Side-chain swaps in a minibinder against the C-terminal domain of glutathione S-transferase AN1595

The starting design is a 66-residue minibinder that lays two helices against the C-terminal domain of glutathione S-transferase AN1595 from Emericella nidulans.

Target: SSLDFVQIIRWISFTNTDVVTRMASWVRPLIGYTPYSKEEVLKAQQQTTQAIGVFEDSLRDRKYLVGDRLTLADIMCVSLVSFGFAQIFDKEWREAFPYFSGWYMMVMHLPIMKAVVEEVPFVEEGLPNAPP

Starting design: MKKFSKDFLSFAEYIFENALEAYKKDLDEEDDDKETEEEKKLRLEQIDIIADHAKDSLKFFKELFS

Backbone model:
Amino acid sequence: SSLDFVQIIRWISFTNTDVVTRMASWVRPLIGYTPYSKEEVLKAQQQTTQAIGVFEDSLRDRKYLVGDRLTLADIMCVSLVSFGFAQIFDKEWREAFPYFSGWYMMVMHLPIMKAVVEEVPFVEEGLPNAPP
Amino acid sequence: MKKFSKDFLSFAEYIFENALEAYKKDLDEEDDDKETEEEKKLRLEQIDIIADHAKDSLKFFKELFS
């Protein structure tokens, strides 16, 4: 529907604007792309965590991001956030985000995704807040 | 460590591209008696628009690590 179309675009745009940039700000100093500062990494982590809170709140009472079925919002957003689940959304961090983390694993294990993904990124211990 | 982050960006792109193709194939084969030919055409056009937007998002993400 037209409402679903708008909501799908909204989720993808939000993720690109608020999540992708914050994940990049969190990771880049830890791998030597930008200067390292403990305080700046903590700030990026807090901003990422706050942005993921939007997902967590919505997914508390929804199985999918838009409507009652898989859409490109789910597919695109899981693809983008897999970057985080591979490196920084570790076991300890995920304890605060059970609905977001549950949604990620659920979508990544759907038949359509299992045909593409052999091993779903889901890091145990992420990049430490320390110089590269 | 730097290689791991670029590898994960390539992985994200791989997931999206292949899952998108599978998703579009499933929708093309979908038989919905309640959907008119005009409604199906619109839905497929919207999917193409969304896919283009998503590809731009991946390009932006990759540029942050170039």

The interface is largely hydrophobic. Binder helix 1 runs from target Y33 and F83, past V116, to L72 and R69, while helix 2 returns from target F5 through M76 and V20 to Y33. All structures and changes in binding are predictions, not measurements. Each mutant is compared with the reference, the best design so far, which is initially the starting design.

1. A12→I and N18→H in helix 1, with L64→G in helix 2, are predicted to impair binding severely. Binder I12 settles against target S79, and H18 keeps the contact with target V116. G64 gives up leucine's packing on target A24 and the backbone hydrogen bond to R28. Binder S5 also loses target F83 and Q87, and no single swap can be blamed.

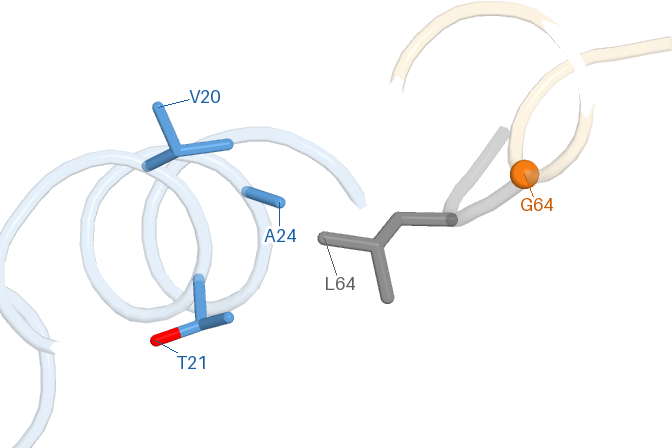
L64→G near target V20, T21 and A24, with the old side chain gray, the new one orange and target residues blue. Only one of the repeated predictions is pictured each time, with dashes for its possible hydrogen bonds; the text counts only contacts that most of the models share.

2. The mutant carrying K2→L, Q46→V and A51→Y is predicted to bind much worse. Near the start of helix 1, L2 loses lysine's contact with target Y33. In helix 2, V46 still meets target F5, but Y51 finds no stable partner for its added bulk. Binder S5 again lets go of target F83 and Q87.

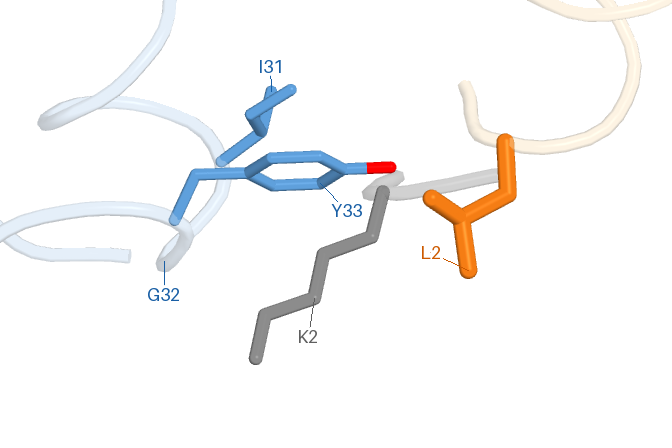
K2→L near target I31, G32 and Y33.

3. Pairing E30→K with F60→L is predicted to diminish binding. Reversing the charge in helix 1 removes the salt bridge to target R69. In helix 2, L60 only grazes target N16, whereas the ring lay against N16, V20 and T21. Either loss could contribute.

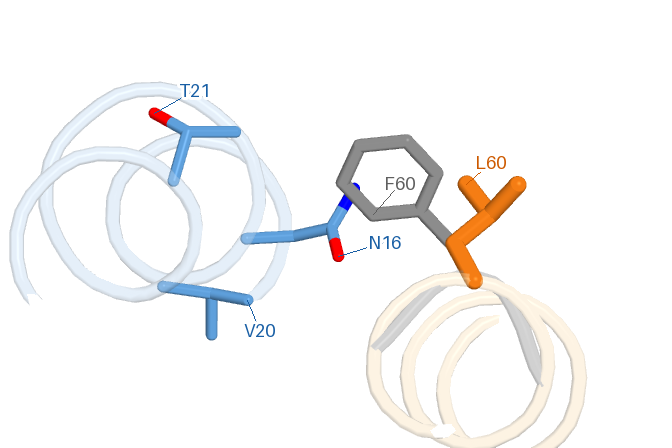
F60→L beside target N16, V20 and T21.

4. A54→L alone, midway along helix 2, is predicted to be highly damaging. Alanine rests on target M76, and leucine reaches I12 and L72 as well. Yet in helix 1, S5 and F8 both lose target Q87. The larger side chain probably shifts the binder's seating, at a cost that outweighs the local gain.

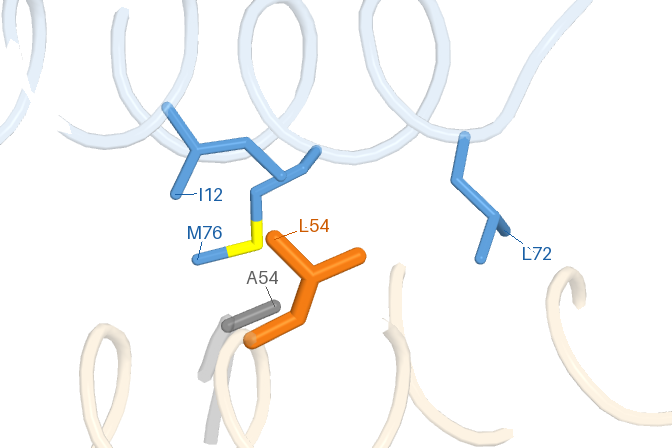
A54→L among target I12, L72 and M76.

5. Together, F16→I, L20→I and S57→R are predicted to impair binding sharply. In helix 1, I16 touches target M76 and S79, but I20 all but loses target L72. In helix 2, R57 stays against target N16, while binder H53 and L58 lose target I9 and M76, respectively. The central packing appears to loosen.

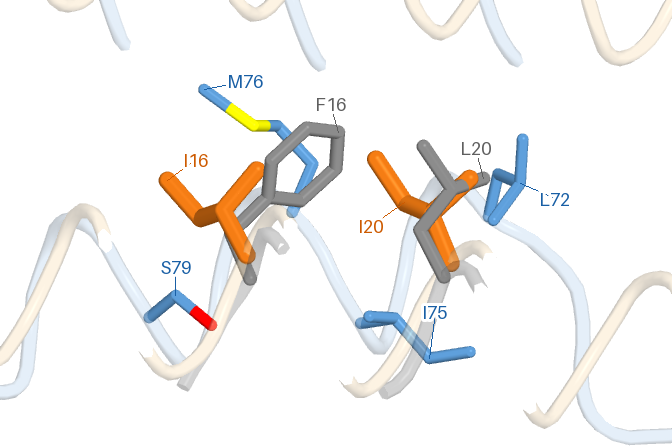
F16→I and L20→I near target L72, I75, M76 and S79.

6. With F16→Y, Q46→V and A54→I, the design is predicted to bind far worse. The model cannot place it reliably, so its contacts are unknown. Binder F16 and A54 both face target M76 in the reference, and crowding there would be consistent with mutant 4.

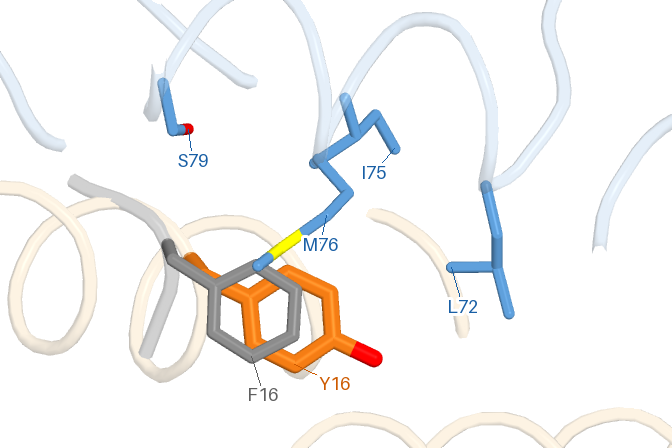
F16→Y near target L72, I75, M76 and S79.

7. Q46→P and F60→R, both in helix 2, are predicted to be tolerated, with essentially no change, and are not kept. P46 retains target F5, while R60 makes only glancing contact with target N16. The ring at binder position 60 therefore seems dispensable, making the charge reversal the likelier problem in mutant 3.

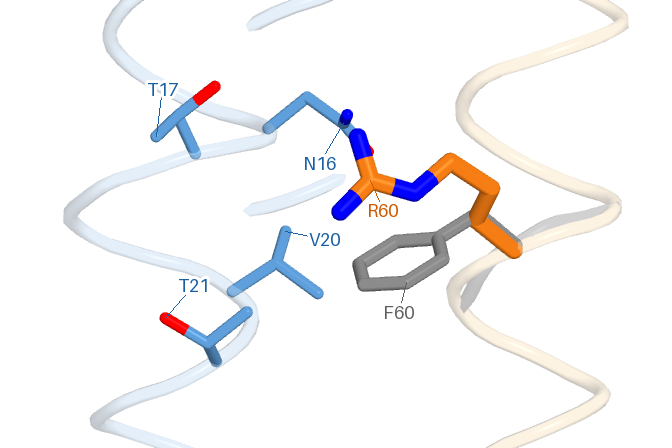
F60→R beside target N16, T17, V20 and T21.

8. Combining Q46→V with A54→S is predicted to diminish binding. The new side chains keep their partners, target F5 and M76, respectively, and binder S57 gains a hydrogen bond to target N16. However, binder L20, I49 and H53 lose target L72, F5 and I9, in that order, which may explain the decline.

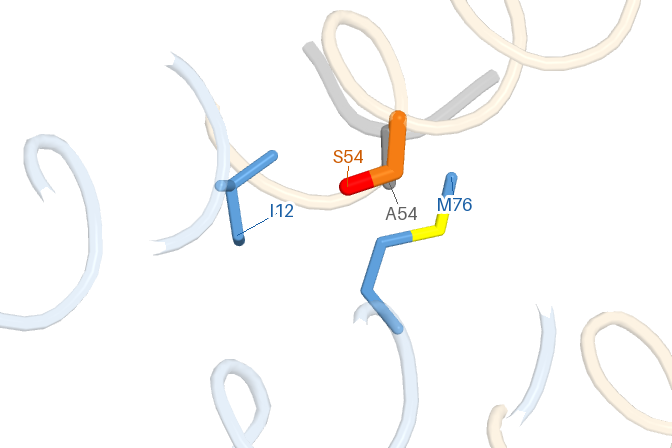
A54→S beside target I12 and M76.

9. The single swap F61→M, late in helix 2, is predicted to be damaging. Phenylalanine fills a hydrophobic patch formed by target V20, M23, L80 and F83, whereas methionine reaches only V20 and F83. A broad, rigid ring apparently suits this patch better than a slender, flexible chain.

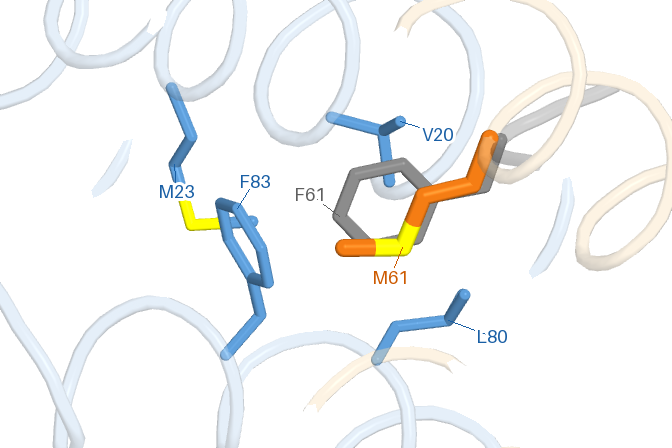
F61→M among target V20, M23, L80 and F83.

10. I50→L with F61→E is predicted to impair binding heavily. Binder L50 keeps target F5, I8 and I9 but loses L72. E61 leaves the hydrophobic patch for target N16. Given mutant 9 and the cost of burying a charge, glutamate is the likelier cause, though it is not tested alone.

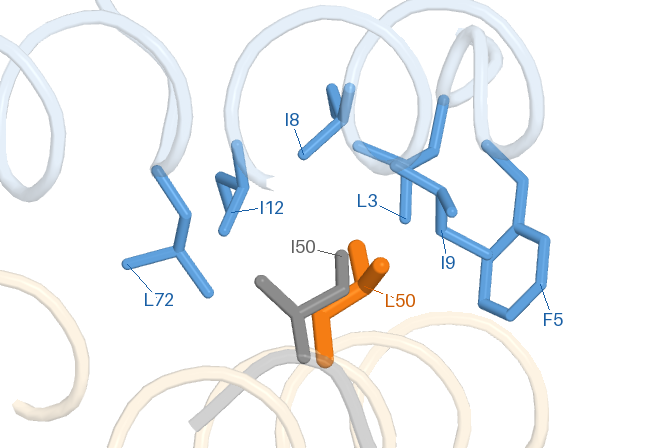
I50→L among target F5, I8, I9, I12 and L72.

11. S57→G, in helix 2, is predicted to improve binding, and this mutant becomes the reference. Glycine gives up most of serine's contact with target N16, while neighbouring binder L58 gains target L80. That contact also appears in mutants 3 and 8, so it does not by itself explain the gain.

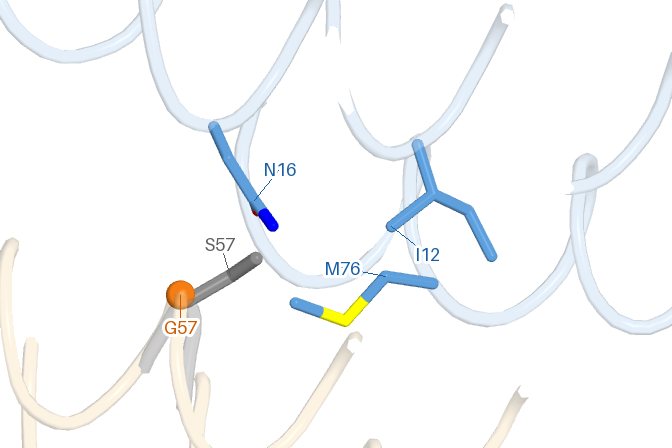
S57→G near target I12, N16 and M76.

12. The helix 1 swaps F8→L, A12→D and A22→S are predicted to be damaging. Binder L8 preserves packing on target F83, A86 and Q87, S22 stays on target I112, and D12 gains a hydrogen bond to target S82. Binder A19 and Y23, however, lose target M113 and L70, respectively. The new bond may not repay this lost packing and the cost of removing aspartate from water.

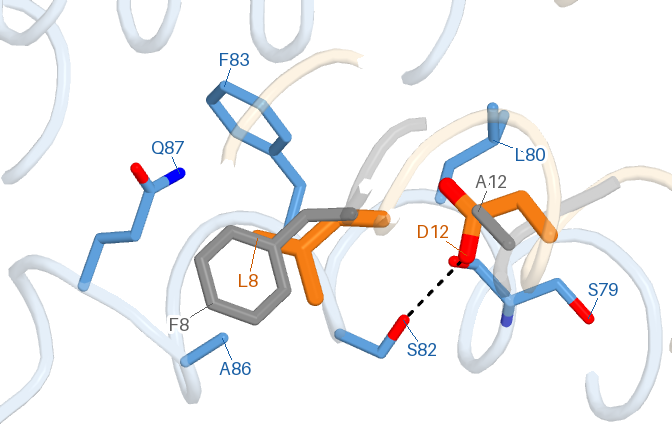
F8→L and A12→D near target S79, S82, F83, A86 and Q87.

13. The mutant with Y23→P and I47→W is predicted to bind much worse. Binder Y23 spans target L70, T71, L72, I75 and I112. Proline holds none of these and probably distorts helix 1 too. In helix 2, W47 keeps isoleucine's contact with target L72, so suspicion falls mainly on the proline.

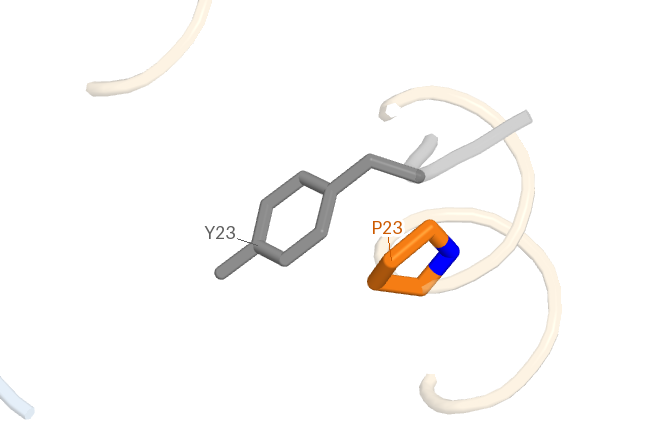
Y23→P, with the old binder laid onto the new pose and no target residue near enough to draw.

14. I15→L and D26→M in helix 1, with A54→S in helix 2, are predicted to boost binding, and all pass into the reference. Binder L15 adds target M108, M113 and V116 to isoleucine's S79 and V117, and nearby binder F11 gains target S82, M108 and V117. M26 only brushes target R69 and I112, and S54 remains on target M76. Leucine's better reach into the hydrophobic pocket is the most plausible cause, although it is not isolated.

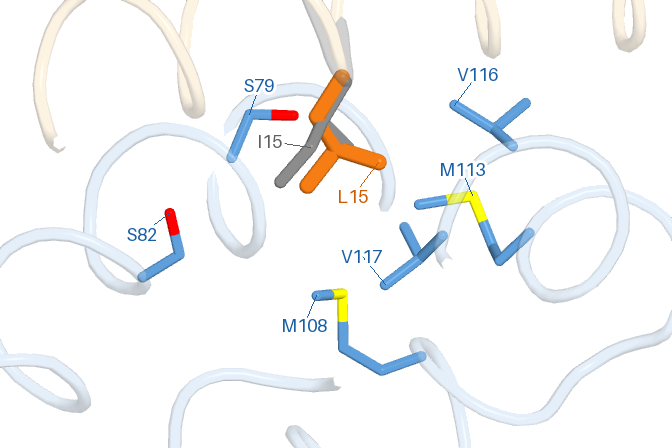
I15→L among target S79, M108, M113, V116 and V117.

15. F8→I together with G57→V is predicted to be advantageous, and both swaps join the reference. In helix 1, I8 keeps target F83 and A86, while binder F4 takes over the contact with target Q87. In helix 2, V57 packs against target N16, M76 and L80, where glycine offered almost nothing. Valine may supply nonpolar packing that serine could not, but the credit cannot be divided between the swaps.

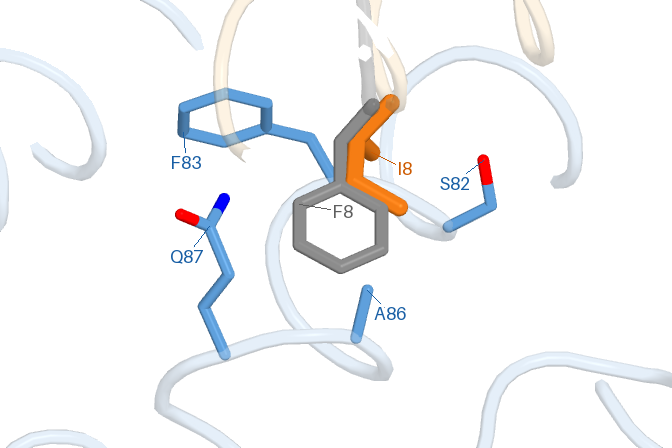
F8→I beside target S82, F83, A86 and Q87.

16. S5→T, early in helix 1, is predicted to be tolerated, leaving binding about the same, so the reference stands. Threonine retains the contact with target F83 and the hydrogen bond to Q87, and adds packing on I31 and Q87. Its extra methyl group fits but brings no evident benefit.

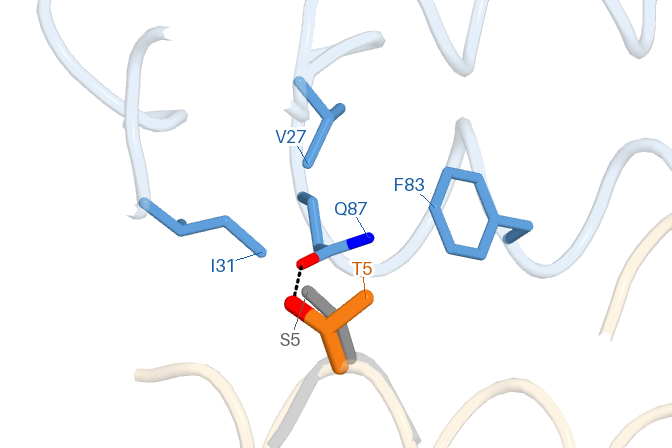
S5→T near target V27, I31, F83 and Q87.

The best design is mutant 15, which differs from the start by F8→I, I15→L, D26→M, A54→S and S57→V. It is predicted to bind far better than the starting design, and its interface is modelled with confidence.

Final design: MKKFSKDILSFAEYLFENALEAYKKMLDEEDDDKETEEEKKLRLEQIDIIADHSKDVLKFFKELFS

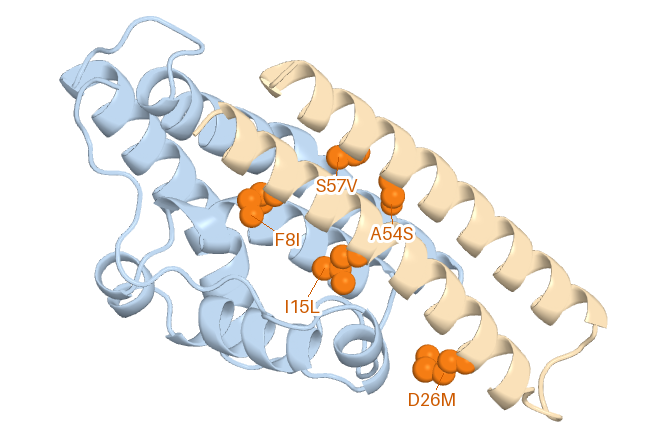
The final complex, with the target pale blue, the binder pale orange and side chains that differ from the start as orange spheres.

For this target, the predictions favor closely fitted hydrophobic packing along both binder helices. The best-supported anchor is binder F61, whose ring covers target V20, M23, L80 and F83. Evidence from combined swaps also favors binder L15 in the pocket of target M108, M113, V116 and V117, and binder Y23 across target L70 to L72, I75 and I112. Binder I50 on target F5, I8, I9 and L72, and the untested binder F65 between target A24 and Y33, hold the ends of helix 2.

Near target M76, the predictions favor small side chains: alanine or serine at binder position 54, and glycine or, alongside binder I8, valine at 57. Binder S5 or T5 supplies a hydrogen bond to target Q87, and binder E30 a salt bridge to target R69, and both links appear worth keeping. The changes to avoid are bulk at binder position 54, a thinner or charged side chain at 61, and probably proline at 23 or a positive charge at 30. Added local contact is not predicted to help when the rest of the binder loses its seating.